The target is an Fe-S oxidoreductase from a Deltaproteobacteria bacterium.

Target sequence: MNFEVVHIAEYLYELLNAGRLQINKEYAQQITYHDPCYLGRHNGIYDAPREVLKKIPGLEIIEMAESREESLCCGMGGGRIWIDTQMSERFANLRVEDAVGLGVKVLVTACPYCIDALEDSRLGLNYEEVIEVQDITEILQAVI

Starting binder: GRQVVPFLAEDENGNVYMLPLRIDLRASEEEARRLFEERLRELAEEQGLSPEDIQRFTEAFDQFAAENFN

This is the structural model for those sequences.
Amino acid sequence: MNFEVVHIAEYLYELLNAGRLQINKEYAQQITYHDPCYLGRHNGIYDAPREVLKKIPGLEIIEMAESREESLCCGMGGGRIWIDTQMSERFANLRVEDAVGLGVKVLVTACPYCIDALEDSRLGLNYEEVIEVQDITEILQAVI
Amino acid sequence: GRQVVPFLAEDENGNVYMLPLRIDLRASEEEARRLFEERLRELAEEQGLSPEDIQRFTEAFDQFAAENFN
């Protein structure tokens, strides 16, 4: 209710550890992870989303150069940082370009609002056939 | 804009089921509900959801819809 559950990634980690949610399939893909600014910069949460992803057999995380504390803000999250639409678009484009440059198949994030900005960028840069953008819960659904 | 909404339901044994949906809040509630019902039917078949679990998901969506679509 007040401070026991702060984000879905931490809750999912708890559920997986308790066996209340079970992984039953592999996800044999190389992915990269985008740290949303409100999780990382604002709350210091970098590991829980990665720990959830690491429980998935076959999944390989390839980190972008600007990850964790160095992550670019997509501007669409519900954190305390506000930026205008043009800056948000520029940051999202840089994130998608970084992910494409790694050669991974999926760009994953743990912020439901980041999906909108990253997908708009993916489509606007014409990468529909190059990389997918998915939320951590969508990755997990595919293997539970 | 669009967001991913993770609907969750817990059964009587403490097992948790999850249904994430990409919902465009600029679209109609009817469109969002149609997507929800299709995806819930698929999940129910895949994971063998009880009628009670299906009802729990439906109640969660109804609450989400009331808060976001008026």

All structures and binding effects described here are predicted by computation, not measured.

## Step 1: Binder positions 3, 4 and 22

The Gln3→Lys, Val4→Lys, Arg22→Gln variant should bind far less tightly than the starting design, which remains the baseline. In that design, Gln3 and Val4 of the binder's first strand rest against the target's Pro112 and Ile115, respectively. Arg22, on the second strand, forms salt bridges with target Glu119 and Glu138 and a hydrogen bond to the backbone of Val133. The variant cannot be placed reliably on the target. Removing that charge and replacing a compact hydrophobic side chain are both plausible causes.

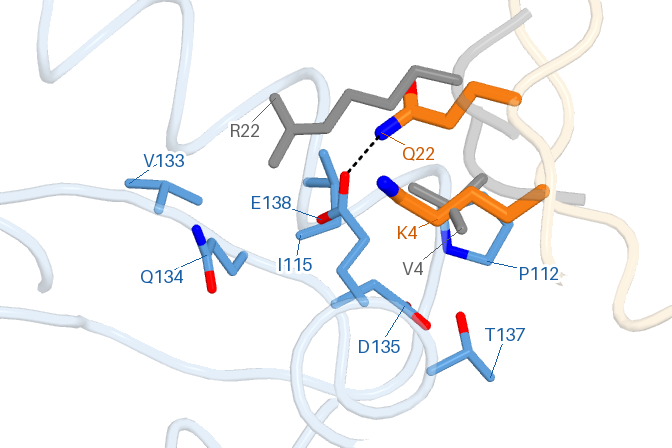
Arg22→Gln and Val4→Lys near target Ile115, Val133, Asp135 and Glu138, with old side chains in gray, new ones in orange and target residues in blue. Throughout, dashed lines are the polar contacts of just the one model drawn; the text counts only contacts that most of the models share.

## Step 2: Binder positions 18, 26 and 67

Should Met18→Leu, Arg26→Ser and Glu67→Arg be made, predicted recognition of the target will continue essentially unaltered. Leucine on the second strand covers the same largely nonpolar patch as methionine, formed by target Thr137, Leu140 and Ile144. Binder positions 26 and 67 make no lasting contact before or after, and Gln3 slips off target Pro112. The baseline is kept.

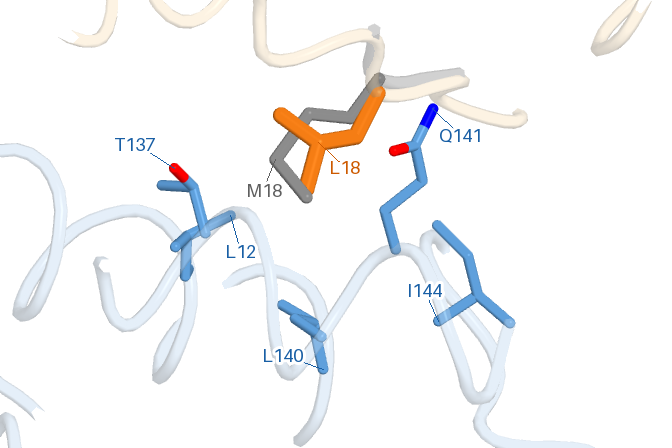
Met18→Leu beside target Thr137, Leu140 and Ile144.

## Step 3: Binder positions 18, 47 and 67

Met18→Leu with Gln47→Arg and Glu67→Arg seems to leave predicted affinity intact, and none is adopted. Leu18 again stands in for methionine. On the binder's first helix, Gln47 only grazes target Ile144, whereas arginine lies against it and hydrogen-bonds to its backbone. That gain may be offset elsewhere, as binder Arg2 loses a hydrogen bond to the backbone of target Asp116 and Gln3 leaves target Pro112.

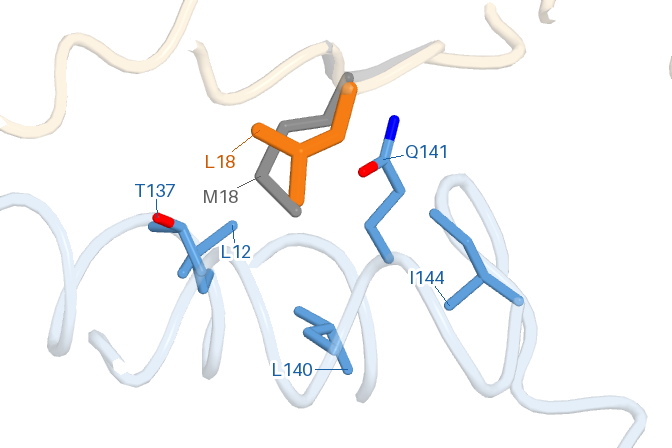
Met18→Leu among target Leu12, Thr137, Leu140 and Ile144.

## Step 4: Binder positions 1 and 17

The Gly1→Met, Tyr17→His variant is expected to bind more tightly and becomes the baseline. The binder's first residue only brushes target Asp116 in either form, and position 17, on the second strand, has no persistent partner on the target. The contacts do not explain the gain.

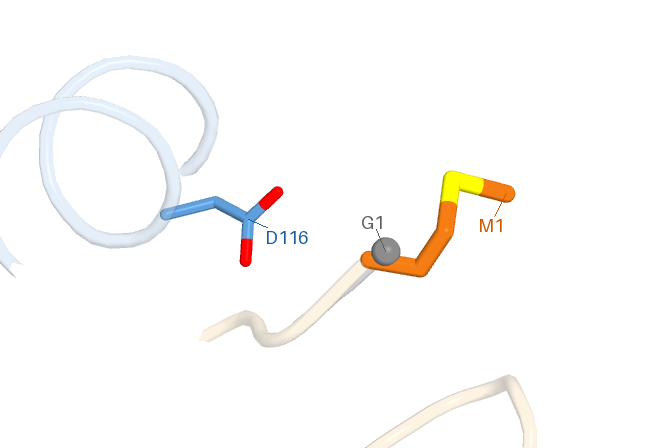
Gly1→Met next to target Asp116.

## Step 5: Binder positions 1, 19 and 22

Should Met1→Asn, Leu19→Asn and Arg22→Glu be made, computed recognition will deteriorate sharply, so the baseline stands. No dependable binding geometry emerges. Binder Met1 and Leu19 had only marginal contacts, but Arg22 paired with target Glu119 and Glu138. A glutamate there would face two like charges, making repulsion a likely contributor.

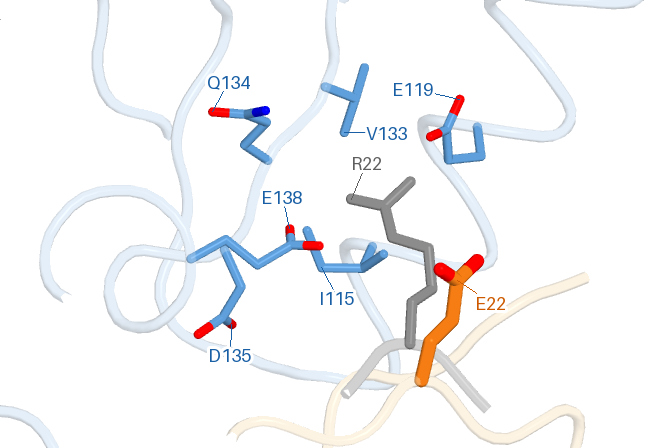
Arg22→Glu near target Glu119, Val133 and Glu138.

## Step 6: Binder positions 19 and 22

Leu19→Phe with Arg22→Lys seems to diminish predicted affinity greatly, and both are discarded. Lysine preserves the salt bridges to target Glu119 and Glu138 but loses the hydrogen bond to the Val133 backbone and the close fit against Glu138. This suggests that charge alone is insufficient: arginine's broad guanidinium group can serve more acceptors at once. Binder Phe19 skims target Gln141 just as leucine did, although it may share the blame.

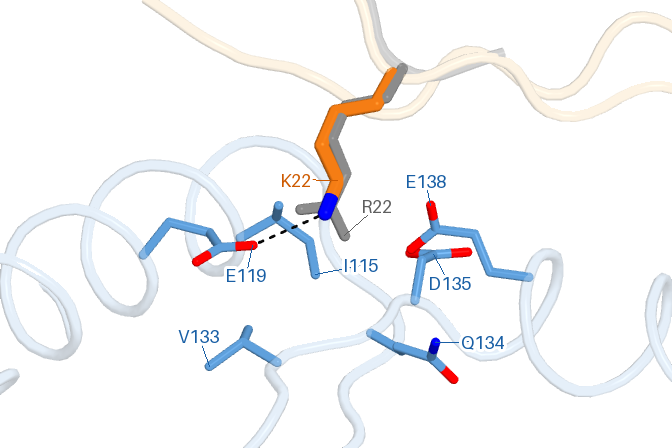
Arg22→Lys with target Glu119, Val133 and Glu138.

## Step 7: Binder positions 16, 22 and 47

The Val16→Met, Arg22→Met, Gln47→Arg variant should bind less tightly than the baseline and is set aside. Binder Met16 keeps the contact with target Leu15 and the backbone pairing with Arg20, and also leans on that arginine. Binder Arg47 again reaches target Ile144. Met22, however, trades all of arginine's polar bonds for a nonpolar contact with target Ile115, and the backbone of binder Arg2 lets go of target Asp116. The added contacts, including ones from binder Met1 and Met18, apparently fall short of compensating.

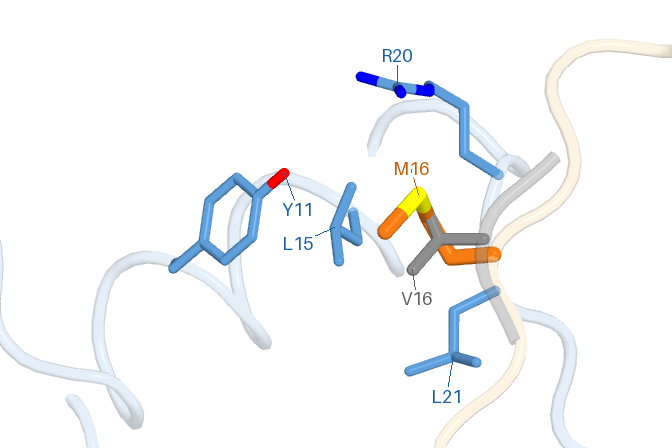
Val16→Met beside target Tyr11, Leu15 and Arg20.

## Step 8: Binder positions 3, 8 and 18

Should Gln3→His, Leu8→Phe and Met18→Leu be made, modelled recognition will improve, and all three enter the baseline. On the first strand, binder Leu8 touched only target Tyr11, while phenylalanine spreads across Ile8, Tyr11 and Leu12, a hydrophobic helix face well suited to a flat ring. Binder His3 adds target Tyr113 to its Pro112 contact. Binder Leu18 holds target Thr137 and Ile144 but gives up Leu140. Since leucine appeared in two neutral steps, the new rings are the likelier source of the gain.

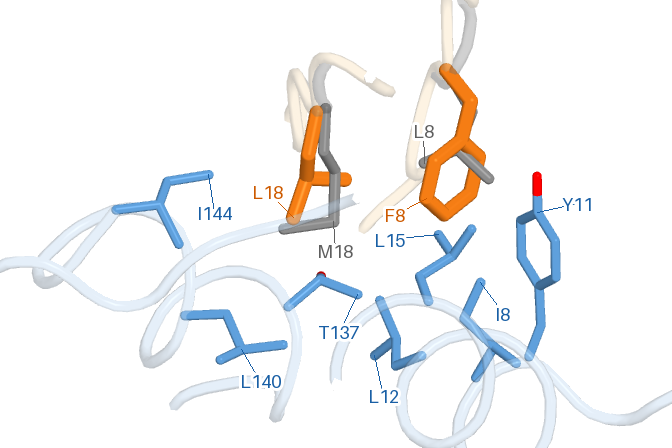
Leu8→Phe and Met18→Leu against target Ile8, Tyr11, Leu12, Thr137 and Ile144.

## Step 9: Binder positions 1 and 20

Met1→Tyr with Pro20→Asn seems to lower computed affinity, leaving the baseline in place. Binder Pro20 sits on the second strand against target Thr137, Glu138 and Gln141. Asparagine stays near all three and forms hydrogen bonds with Thr137 and Gln141. Binder Tyr1 exchanges methionine's contact with target Tyr113 for a backbone hydrogen bond to Asp116. Polar groups must shed water to form such bonds, which may leave them worth less than the snug contacts and proline rigidity they replace.

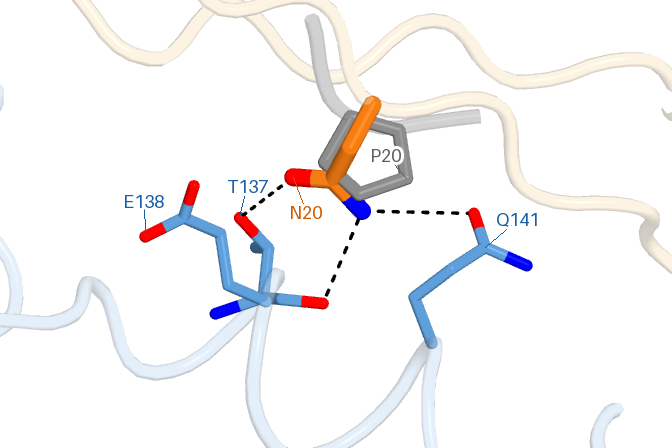
Pro20→Asn at target Thr137, Glu138 and Gln141.

## Step 10: Binder positions 8 and 19

The Phe8→Trp, Leu19→Glu variant is predicted to bind much less tightly and is dropped. Tryptophan still meets target Ile8 and Tyr11 but misses Leu12, and binder Leu18 parts from target Ile144. The larger ring may fit the patch poorly. Binder Glu19 remains at the fringe of target Gln141, though replacing a hydrophobic strand residue with a charge could disturb the binder itself.

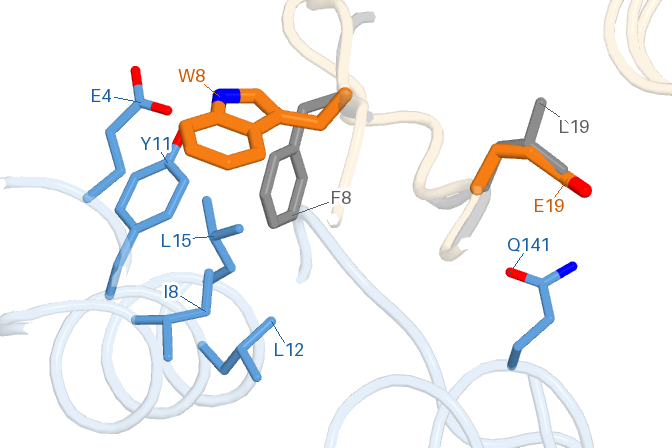
Phe8→Trp and Leu19→Glu with target Ile8, Tyr11, Leu12 and Gln141.

## Step 11: Binder positions 15, 46, 47 and 60

Should Asn15→Met, Glu46→Arg, Gln47→Lys and Ala60→Glu be made, predicted recognition will improve, and the four are carried forward. Binder Asn15, on the second strand, hardly reached the target loop, whereas methionine lies along its Arg20 and Gln22, although binder Val16 loses its side-chain contact with that arginine. From the first helix, Arg46 and Lys47 both hydrogen-bond to the backbone of target Ile144, a natural role for long, flexible donors. Binder Glu60 makes no steady contact. The gain may come from the loop, from Ile144 or from both.

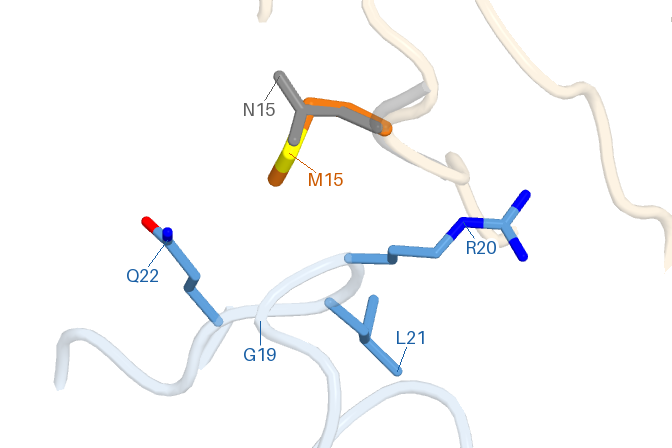
Asn15→Met along target Gly19, Arg20, Leu21 and Gln22.

## Step 12: Binder positions 3, 10, 18 and 46

The combination of His3→Tyr, Glu10→Lys, Leu18→Ala and Arg46→Lys seems to cut modelled affinity severely and is not kept. Binder Glu10, on the first strand, formed a salt bridge with target Arg20, and lysine puts a like charge beside it instead. Ala18 is too short to reach target Thr137 and Ile144, Tyr3 keeps target Pro112 but loses Tyr113, and Lys46 drops the bond to target Ile144. Every mutation gives something up, so the cost cannot be assigned to one.

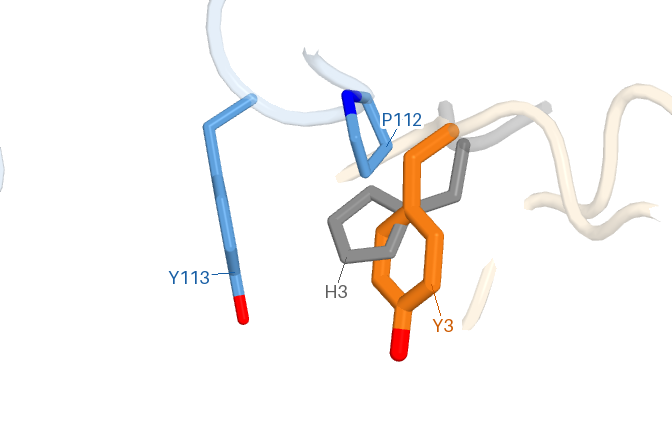
His3→Tyr near target Pro112 and Tyr113.

## Step 13: Binder positions 4, 8, 14 and 15

The Val4→Ala, Phe8→Gly, Gly14→Ser, Met15→Lys variant should bind far more weakly than the baseline, which is retained. Its position on the target is uncertain. Alanine shortens the side chain that met target Ile115, Asp135 and Glu138, and glycine removes the ring from the hydrophobic helix face. Serine may strain the backbone where binder Gly14 bonded to target Arg20, and Lys15 would bring positive charge near that arginine. Any of these could contribute.

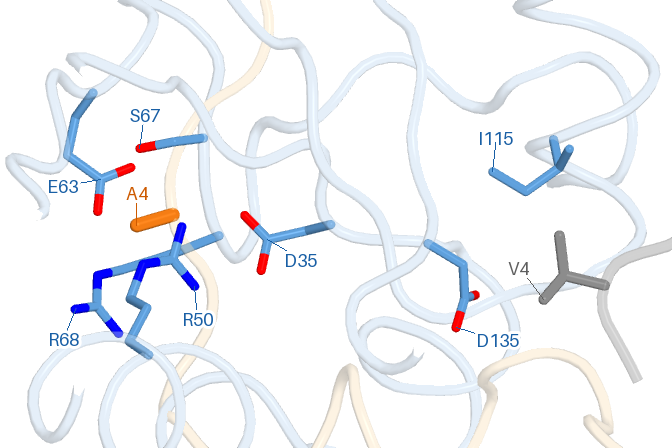
Val4→Ala near target Ile115 and Asp135, with the variant superimposed on the earlier design's pose.

## Step 14: Binder positions 16, 18, 39 and 46

Should Val16→Gln, Leu18→Phe, Arg39→Gln and Arg46→Tyr be made, computed recognition will deteriorate greatly, and the baseline stays. Binder Gln16 keeps valine's contacts and adds a hydrogen bond to target Tyr11, while Phe18 extends to target Leu21, Leu140 and Gln141. Tyr46 bonds to target Lys25 in place of Ile144, and position 39 remains disengaged. Binder Phe8, however, loses target Leu12. The contacts explain so large a drop poorly, though bulkier neighbors may crowd Phe8.

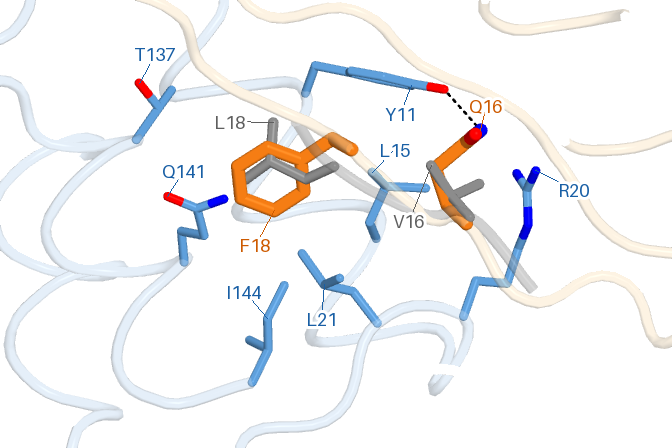
Leu18→Phe and Val16→Gln among target Tyr11, Leu15, Leu21, Thr137 and Ile144.

## Step 15: Binder positions 3, 4, 10 and 46

Together, His3→Asn, Val4→Tyr, Glu10→Trp and Arg46→Val seem to reduce predicted affinity drastically, and none is retained. The binder shifts on the target. Tyr4, perhaps too bulky for valine's site, moves to target Pro112, and Asn3 moves to target Asp116 and Glu119. Trp10 and Val46 lose their predecessors' bonds to target Arg20 and Ile144. Although binder Val5 takes over some of Val4's contacts, Arg2 loses its salt bridge with target Asp116, and Phe8 leaves target Tyr11 and Leu12.

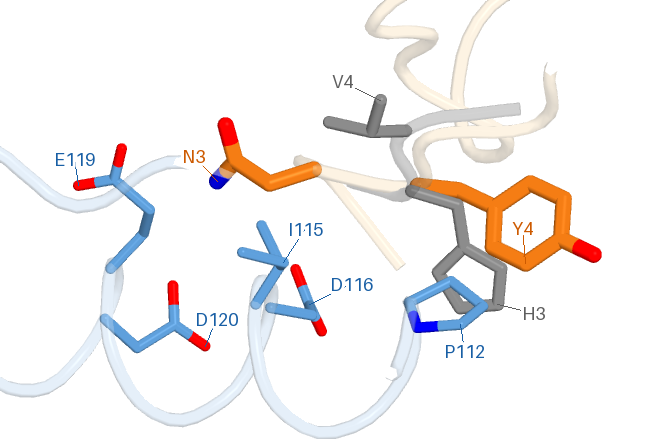
His3→Asn and Val4→Tyr near target Pro112, Ile115, Asp116 and Glu119, with the old binder superimposed on the new pose.

## Step 16: Binder positions 2, 8, 18 and 22

The Arg2→Gln, Phe8→Thr, Leu18→Ala, Arg22→Trp variant is expected to bind far less tightly and is rejected. No trustworthy arrangement of the complex is found. Glutamine cannot reproduce the salt bridges from binder Arg2 to target Asp116 and Asp120, nor tryptophan those from Arg22 to target Glu119 and Glu138. With both hydrophobic side chains also shortened, the binder probably loses charge pairing and nonpolar burial together.

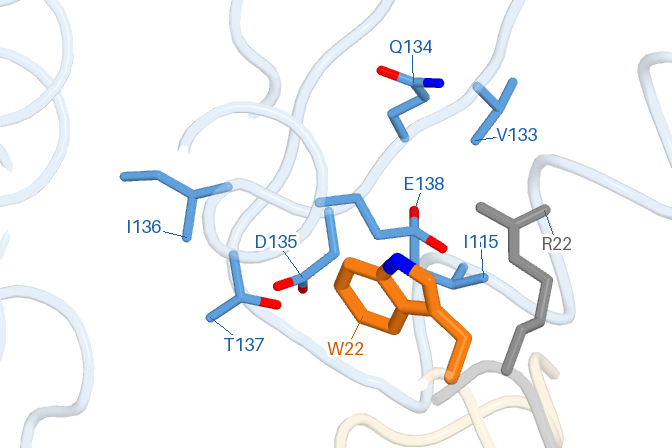
Arg22→Trp near target Ile115, Val133 and Glu138, with the variant superimposed on the earlier design's pose.

## What the target wants

The best design combines the mutations of steps 4, 8 and 11. Its interface is modelled with confidence, and it is predicted to bind far better than the starting binder.

Final binder: MRHVVPFFAEDENGMVHLLPLRIDLRASEEEARRLFEERLRELAERKGLSPEDIQRFTEEFDQFAAENFN

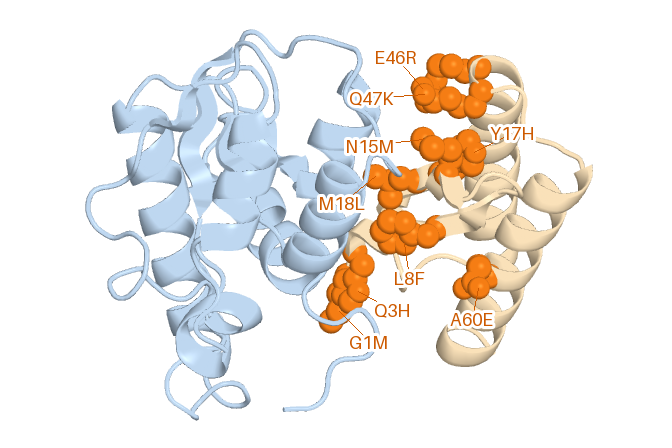
The final complex, with the target in pale blue, the binder in pale orange and side chains that differ from the start as orange spheres.

The predictions favor two binder strands with charges matched to the target: Arg2 for target Asp116 and Asp120, Glu10 for target Arg20, and Arg22 for target Glu119, Glu138 and the Val133 backbone. Every variant replacing Arg22 fares worse, even with lysine, although each carries other mutations too.

Between these charges, the predictions favor closely fitted, mostly nonpolar side chains: compact Val4 at target Ile115, Pro6 and Phe8 on the helix bearing target Ile8, Val16 at target Leu15, leucine or methionine at binder position 18, and Pro20 against target Thr137, Glu138 and Gln141. At the edges, the favored design has His3 beside target Pro112 and Tyr113, Gly14 and Met15 along the target's Arg20 loop, and Arg46 and Lys47 donating hydrogen bonds to target Ile144.

The same predictions argue against neutralizing or reversing the paired charges, and against either shrinking or enlarging Val4 and Phe8. Replacing binder Leu19 also accompanies a large loss every time, despite its slight contact. Extra contacts alone do not earn a better prediction, particularly when the established ones are disturbed.